# Nanobody replacements against a 4'-phosphopantetheinyl transferase domain-containing protein

The target is a 4'-phosphopantetheinyl transferase domain-containing protein from Limnohabitans sp. Jir72.

Target sequence: MALDLECIDPAQEIVFQQFVDSDELQSIRSSLSGLTHLEQISLIWTCKEALGKVMGCGLTVPSDFLAVAGAEPSLCFEQPQGSVSGWRGLFRNCPQFSWYAWKLEDYWLTVVAPAQSRLIFISPSL

Starting nanobody, numbered sequentially along the chain: EVQLVESGGGLVQAGGSLRLSCVASGITTMSYLTAWYRQPPGNERDWVATISRAGTDYADSVKGRFTVSRDNAKNTLYLQMNSLEPEDTATYYCWDSQHAIWGQGTLVTVSS

Here is the predicted structure of the unmutated complex.
């Protein structure tokens, strides 16, 4: 299991776009239609970062090897300030892992874990 | 226990069509997030298509030719393959993400 926390930063858009092929983005864009373009590419970037940590290779492999393979809304948890929306998805070359991501203000919190994992968010809110 | 069984593979000429089925058996329904993969002879397993509650996603090499669908009442995932090419020759597997299981595969051979 690996975590990544990534700022959804307009100043980094060009960098994120270098690691996210247009074909990869097009393949899952409809599944992420509630997100802006910057949110979509930063999500895919942080999924690749987390997968690289799980595999112990970082980003030393080609970015298309780390490509995602679909997405869906998955988990939504209640907090006093409102609900937090989550997404989950697959990887093209590493189906044994799944990614899970939550948008927290201006950040993605992303977890890559074995496919059967159950993820439980524990919030201090009442 | 959930088992996945693929069927519908066979020998087909280039330009032909096949429909693959993946049936989940046991007391548990197939998860909503499921995918088709394929393994060409002597090569690694490649992603083909994903179906979820959000819709369908396809690898570029099959987009426009392949359609993934499911019939929840039959607990069955389908892959409709049209305009088949010799490069589509592979063993096709379904993947259930929630149970982390593969089917046994079904062989598709596309002759020129």
């Amino acid at each position: 299991m690996a975590l990544d926390l990534e700022c959804i930063d307009p100043a980094q858009e060009i960098v994120f776009q270098q690691f996210v092929d247009s074909d990869e983005l097009q393949s899952i864009r409809s599944s992420l239609s509630g997100l802006t373009h910057l949110e979509q590419i930063s999500l895919i970037w942080t999924c690749k970062e987390a997968l690289g940590k799980v595999m112990g290779c970082g980003l030393t492999v080609p970015s298309d090897f780390l490509a995602v393979a679909g997405a869906e809304p998955s988990l939504c948890f209640e907090q006093p300030q409102g609900s937090v929306s989550g997404w989950r998805g697959l990887f093209r070359n590493c189906p044994q892992f799944s990614w899970y991501a939550w948008k927290l203000e201006d950040y993605w919190l992303t977890v890559v874990a074995p496919a059967q994992s159950r993820l439980i968010f524990i919030s201090p809110s009442l | 226990e959930v088992q996945l069984v693929e069927s519908g593979g066979g020998l087909v000429q280039a330009g032909g069509s096949l429909r693959l089925s993946c049936v989940a058996s046991g007391i548990t329904t197939m998860s909503y997030l499921t995918a088709w993969y394929r393994q060409p002879p002597g090569n690694e397993r490649d992603w083909v298509a994903t179906i979820s509650r959000a819709g369908t996603d396809y690898a570029d090499s099959v987009k426009g030719r392949f359609t993934v669908s499911r019939d929840n009442a039959k607990n069955t995932l389908y892959l409709q393959m049209n305009s088949l090419e010799p490069e589509d020759t592979a063993t096709y597997y379904c993947w259930d993400s929630q149970h982390a299981i593969w089917g046994q595969g079904t062989l598709v051979t596309v002759s020129s």

All structures and binding effects described here are computed predictions, not laboratory measurements.

## A54H

Q: The starting nanobody is the first parent, the design against which a candidate is judged. Its A54, in CDR2, rests against target S31 and E72. What does histidine do there?

A: It is predicted to weaken binding greatly, so the parent stays. The candidate cannot be placed reliably on the target, leaving no new contacts to inspect. An imidazole ring may be too large for the space around alanine's methyl group.

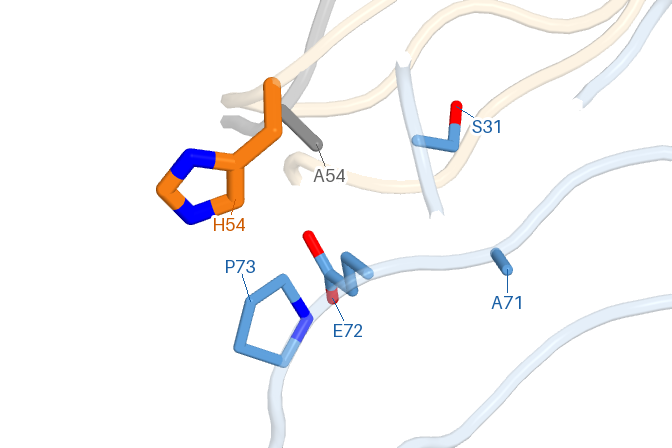
A54H is shown near target S31, E72 and P73, with the old side chain gray, the new one orange and target residues blue. Only one of the repeated predictions is pictured each time, with dashes for its possible hydrogen bonds; only those that persist from model to model count as bonds in the text.

## T29F and Q98D

Q: Binder T29, in CDR1, has no consistent target contact, while Q98, in CDR3, grazes target Q116. How do phenylalanine at 29 and aspartate at 98 fare together?

A: The pair is predicted to strengthen binding, and this candidate becomes the parent. D98 forms a salt bridge with target R88, although binder R53 now also lies near that positive charge. F29 finds no lasting partner. The salt bridge is a plausible explanation, but neither replacement is tested alone.

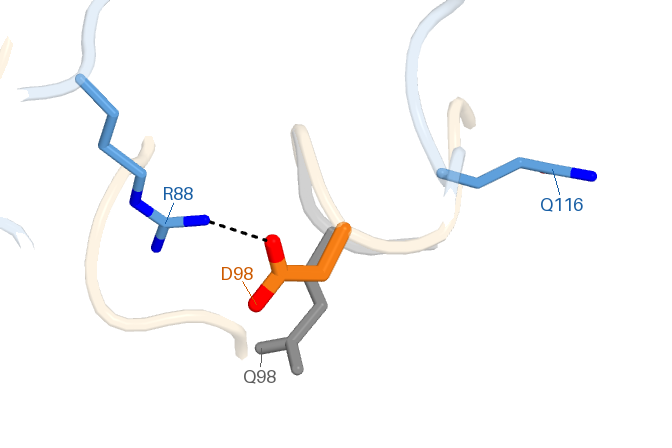
Q98D is shown with target R88 and Q116.

## Y32S

Q: In CDR1, binder Y32 only brushes target E72. What happens when it shrinks to serine?

A: Binding is predicted to strengthen, and S32 is carried forward. Serine hydrogen-bonds to target E72 and R88. Its hydroxyl sits much closer to the backbone than tyrosine's, probably at a better distance for these charged strand residues.

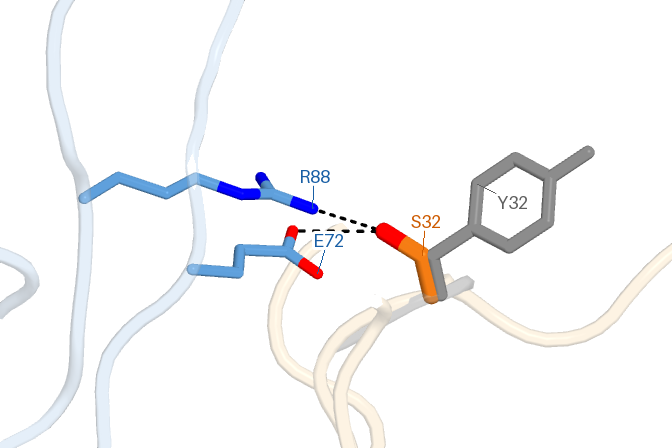
Y32S is shown with target E72 and R88.

## L33H and D98W

Q: Binder L33, in CDR1, lies against the target strand at R88, G89 and L90, and binder D98 pairs with R88. What follows from histidine at 33 and tryptophan at 98?

A: Together they are predicted to weaken binding sharply, and neither is kept. No dependable model of the complex emerges. Histidine brings polarity to a hydrophobic contact and tryptophan cannot form the salt bridge, so either or both could be responsible.

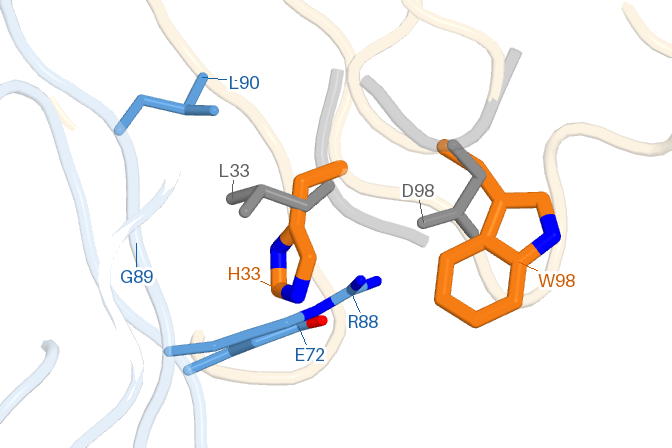
L33H and D98W are laid onto the parent's pose beside target E72, R88, G89 and L90.

## A54Y

Q: The parent's A54 still sits against target S31 and E72. How does tyrosine compare?

A: Tyrosine is predicted to weaken binding greatly, so alanine remains. Y54 contacts target P73, and binder D57 gains a hydrogen bond to target S30. However, hydrogen bonds vanish from binder S32, S52 and R53 to target R88, A71 and E72, respectively. As with histidine, bulk seems to be the trouble, here apparently displacing neighbouring residues.

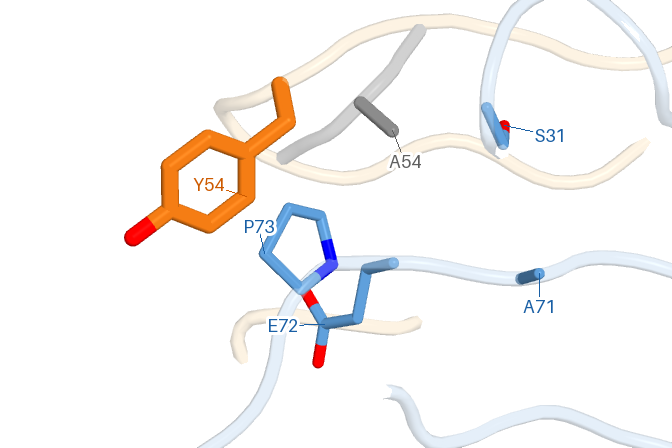
A54Y is shown with target S31, A71, E72 and P73.

## L33M and S52Q

Q: Binder L33 covers target R88, G89 and L90. In CDR2, S52 touches target E72 and hydrogen-bonds to the backbone of target A71. What do the longer methionine and glutamine do?

A: This candidate is predicted to weaken binding severely and is dropped. Its position on the target is uncertain. Flexible methionine may fit less well than branched leucine, or glutamine may crowd the target strand, but the effects cannot be separated.

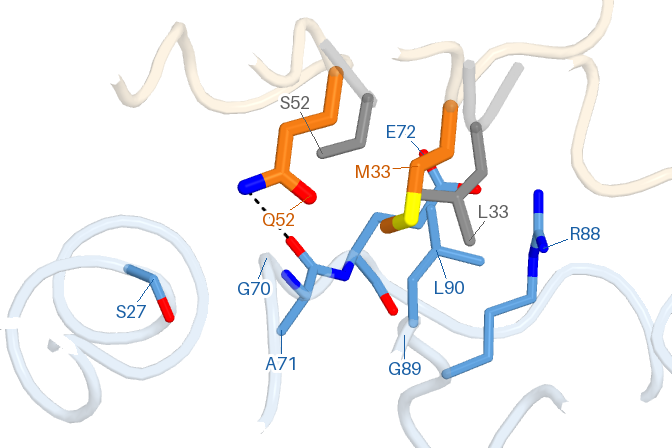
L33M and S52Q are shown with target A71, E72, R88, G89 and L90.

## S97G

Q: Binder S97, in CDR3, makes only glancing contact with target L90, A115 and Q116. What is the effect of removing its side chain?

A: The replacement is predicted to weaken binding, so serine stays. G97 skims target S98 and A115. Farther away, binder T50 loses contact with target G70, and binder D57 loses its hydrogen bond to target S31. Glycine may loosen CDR3 and alter how the whole nanobody sits.

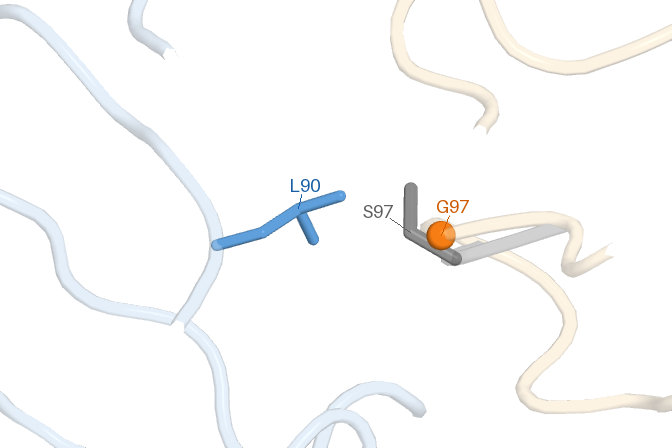
S97G is shown with target L90.

## W95Y

Q: In CDR3, binder W95 leans on target loop residues P95, Q96 and A115. How does a smaller aromatic residue, tyrosine, perform?

A: Predicted binding is about the same, and the parent keeps tryptophan. Y95 contacts target L90 and P95 and hydrogen-bonds to the P95 backbone. Either ring can cover the proline, and the new contacts plausibly offset those given up.

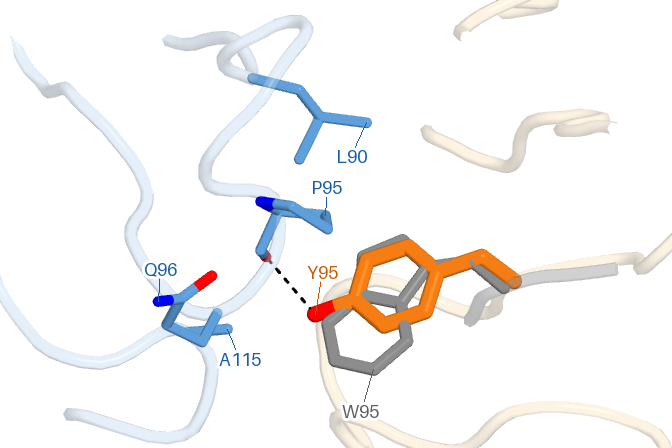
W95Y is shown with target L90, P95, Q96 and A115.

## L33R

Q: What if binder L33, which rests on target R88, G89 and L90, becomes arginine?

A: Binding is predicted to weaken greatly, and leucine is retained. The model finds no trustworthy bound arrangement. A long, positive side chain probably suits neither the hydrophobic target L90 nor the like charge of target R88.

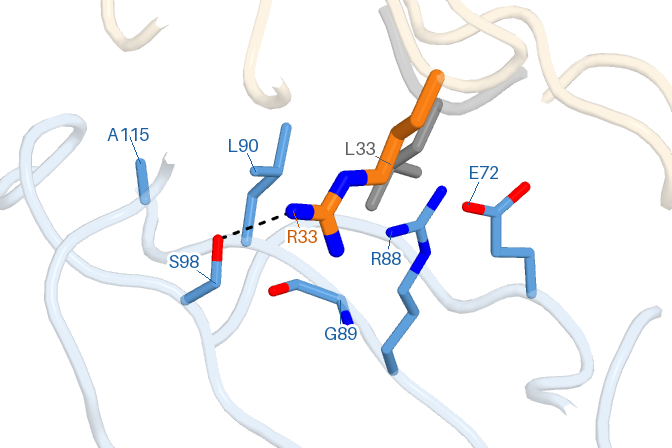
L33R is shown with target E72, R88, G89 and L90.

## L33S

Q: Serine is small and uncharged. How does it do in place of binder L33, facing the same target stretch from R88 to L90?

A: It too is predicted to weaken binding greatly and is discarded, again without a reliable complex. Since serine is unlikely to crowd anything, the result suggests that leucine's nonpolar bulk is itself needed.

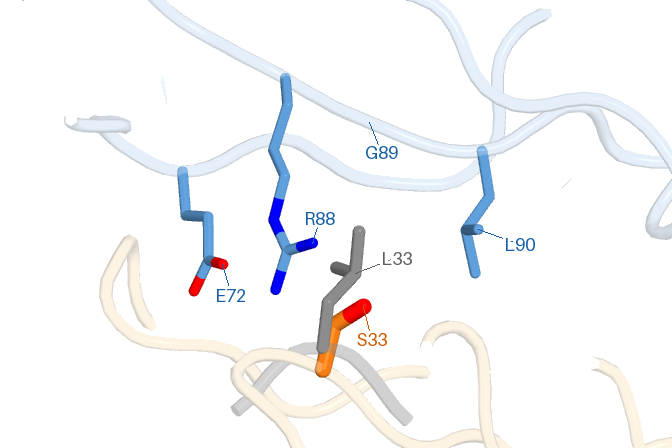
L33S is laid onto the parent's pose near target E72, R88, G89 and L90.

## S52G

Q: Binder S52 hydrogen-bonds to the backbone of target A71 and lies against target E72. What does glycine do at this CDR2 position?

A: Glycine is predicted to strengthen binding, and this candidate becomes the parent. G52 itself hardly reaches E72, but binder W47 and D57 gain hydrogen bonds to the backbones of target A69 and A71, respectively. Binder A54 trades target S31 for P73. Removing the side chain likely lets the surrounding residues settle against the strand, with D57 taking over as A71's partner.

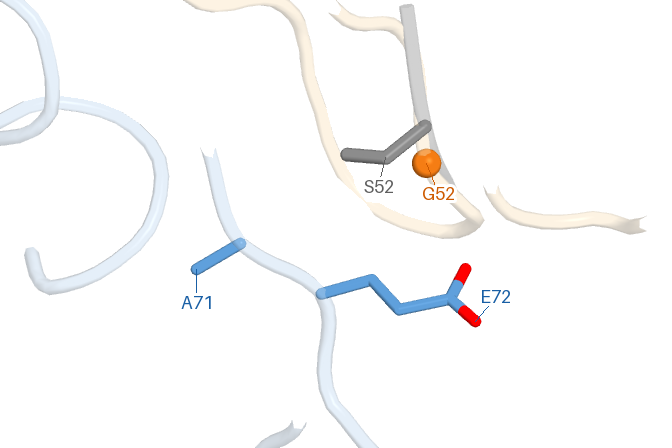
S52G is shown with target A71 and E72.

## S32W and D57I

Q: Binder S32 hydrogen-bonds to target E72 and R88. In CDR2, D57 contacts target S27, I28 and G70 and hydrogen-bonds to target S30, S31 and the A71 backbone. What comes of tryptophan at 32 with isoleucine at 57?

A: The combination is predicted to weaken binding sharply, and the parent stands. W32 only grazes E72 and R88, while I57 still touches S27, I28 and G70 but makes none of aspartate's hydrogen bonds. Binder W47 also loses its bond to target A69, though binder Y37 gains one to the target R92 backbone. Lost polar contacts probably explain the result, with each replacement's share unknown.

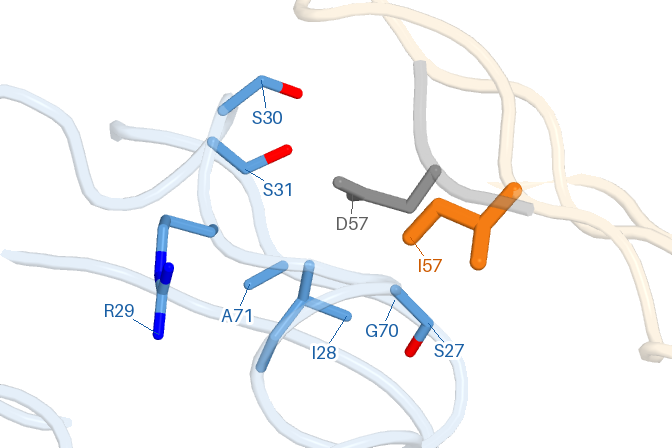
D57I is shown with target S27, I28, S30, S31, G70 and A71.

## R53K and A100S

Q: Binder R53, in CDR2, lies against target E72 and hydrogen-bonds to it through its own backbone. In CDR3, A100 touches target A115. How do lysine at 53 and serine at 100 fare?

A: They are predicted to weaken binding and are not carried forward. K53 preserves arginine's contacts. S100 now touches target Q116 and hydrogen-bonds to its backbone, while binder S97 loses its backbone-to-backbone bond with Q116. That exchange may be unfavorable, although this candidate alone cannot assign the cause.

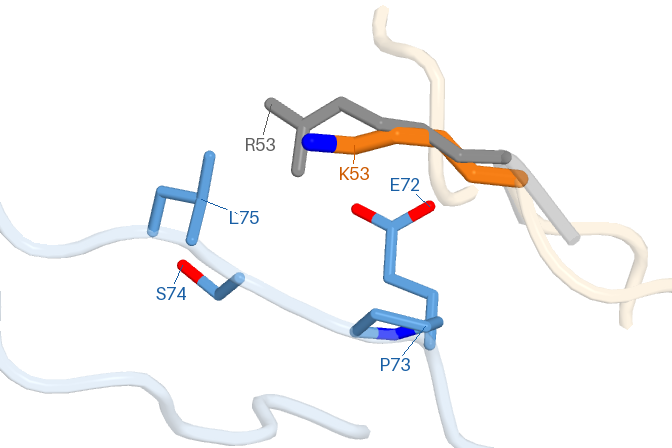
R53K is shown with target E72, P73, S74 and L75.

## L33F

Q: In the current parent, L33 contacts target A71, E72, R88, G89 and L90. What does a larger hydrophobic residue, phenylalanine, do?

A: Phenylalanine is predicted to weaken binding, so leucine stays. F33 reaches the same residues, but binder S32 loses its hydrogen bonds to target E72 and R88, and binder W47 loses its bond to the target A69 backbone. The ring seems chemically suitable but large enough to push nearby partners apart.

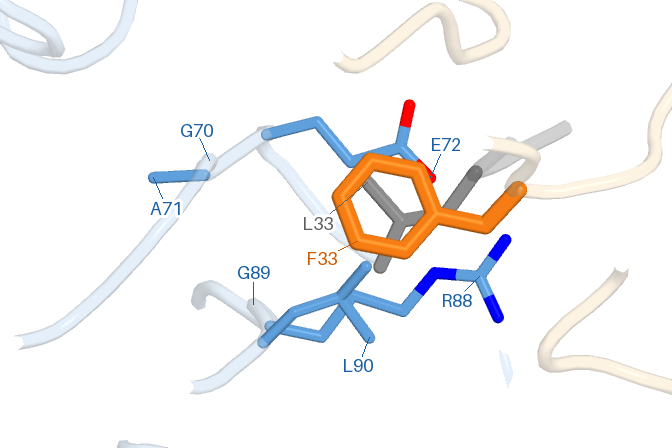
L33F is shown with target A71, E72, R88, G89 and L90.

## L33I

Q: Binder L33 spans the target strands at A71 to E72 and R88 to L90. How does its isomer, isoleucine, compare?

A: Binding is predicted to be essentially unchanged, and the parent is retained. I33 keeps these contacts except for target G89. Alongside the other replacements here, this points to a preference for a branched, nonpolar side chain of leucine's size.

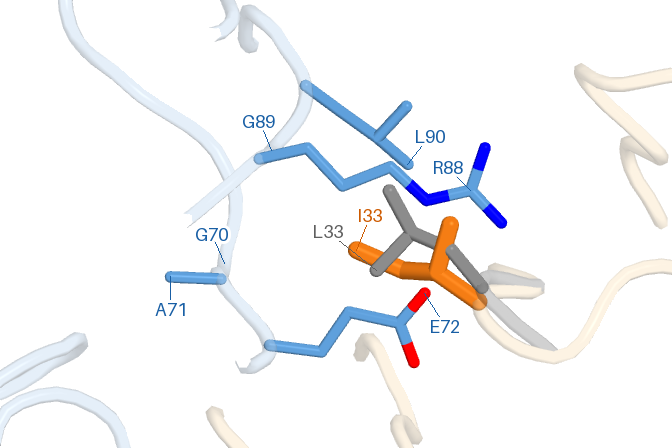
L33I is shown with target A71, E72, R88, G89 and L90.

## R53K

Q: Binder R53 rests on target E72 and uses its backbone to hydrogen-bond to it. What does lysine do without an accompanying replacement?

A: It leaves predicted binding about level, and arginine stays. K53 makes the same contacts, as is reasonable for a similar side chain on an unchanged backbone. By inference, the earlier loss with R53K and A100S owes more to A100S, or to the combination.

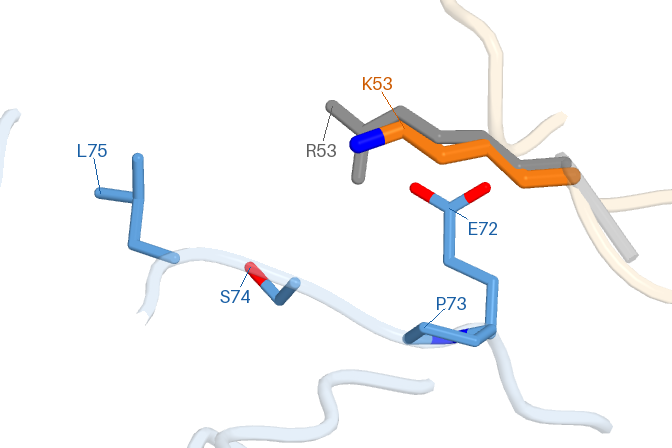
R53K is shown beside target E72, P73, S74 and L75.

## A100F

Q: Binder A100 sits against A115 in a target loop. What happens when it grows to phenylalanine?

A: The replacement is predicted to weaken binding greatly and is set aside. No credible complex is modelled, so contacts cannot explain the loss. There may be too little room for a ring between CDR3 and this loop.

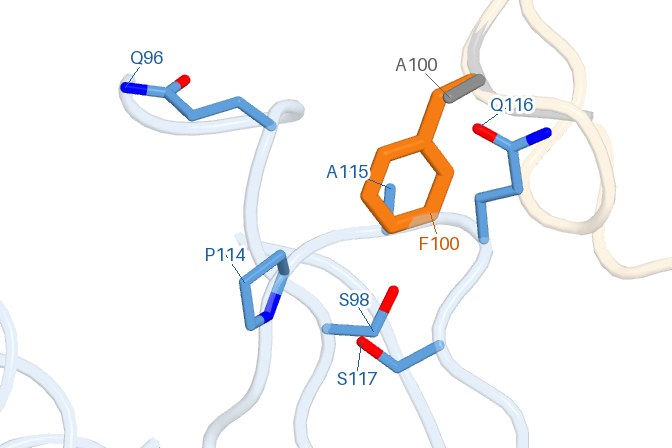
A100F is laid onto the parent's pose near target Q96, A115 and Q116.

## G52V and Y58F

Q: In CDR2, binder G52 just brushes target E72, and binder Y58 shares a backbone-to-backbone hydrogen bond with target S27. What results from valine at 52 and phenylalanine at 58?

A: The pair is predicted to weaken binding, and neither is adopted. V52 contacts target G70, while F58 has no stable partner. Binder W47 loses its contact with target S27 and its bond to A69, and binder R53 no longer rests on target E72. Gains elsewhere, such as binder W95 meeting target Q96, apparently do not compensate. Valine may undo the close fit that glycine allows, but its effect is not isolated.

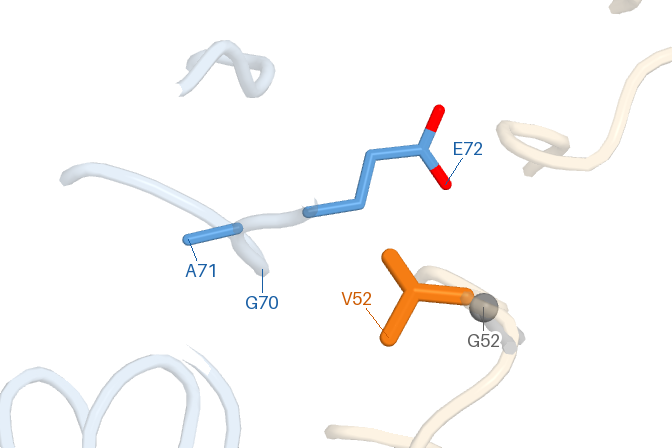
G52V is shown with target G70, A71 and E72, with the parent laid onto the new pose.

## The resulting design and the target's preferences

The best design carries T29F, Y32S, S52G and Q98D. It is predicted to bind far more strongly than the starting nanobody, with moderate confidence in the modelled interface.

Final sequence: EVQLVESGGGLVQAGGSLRLSCVASGITFMSSLTAWYRQPPGNERDWVATIGRAGTDYADSVKGRFTVSRDNAKNTLYLQMNSLEPEDTATYYCWDSDHAIWGQGTLVTVSS

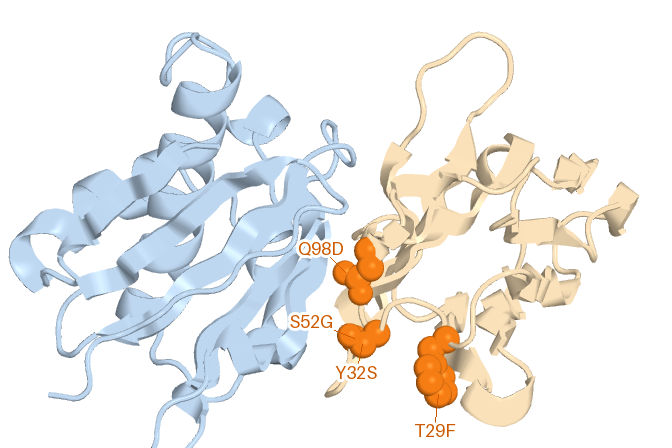
The final complex shows the target in pale blue, the binder in pale orange and the side chains that differ from the start as orange spheres.

The predictions favor leucine or isoleucine at binder position 33, across the target strands bearing A71, E72 and R88 to L90. Around it they favor short polar side chains: serine at 32 for target E72 and R88, and probably aspartate at 98 for R88 and at 57 for target S30, S31 and A71. The evidence for both aspartates comes from paired replacements, and binder F29 has no established role.

Along the target strand from A69 to P73, the models prefer glycine at binder position 52 and alanine at 54, with binder W47 and T50 bonding to the target backbone. Binder Y37, W95 and W102 supply aromatic contacts to target P95. Tyrosine serves about equally at binder position 95, as does lysine at 53, while S97 and A100 are best retained beside target A115 and Q116.

In the binder, the predictions argue against rings at 54 and 100, polar or aromatic residues at 33, and glycine at 97. Less certainly, they discourage bulk at 32 and 52 and a hydrophobic residue at 57.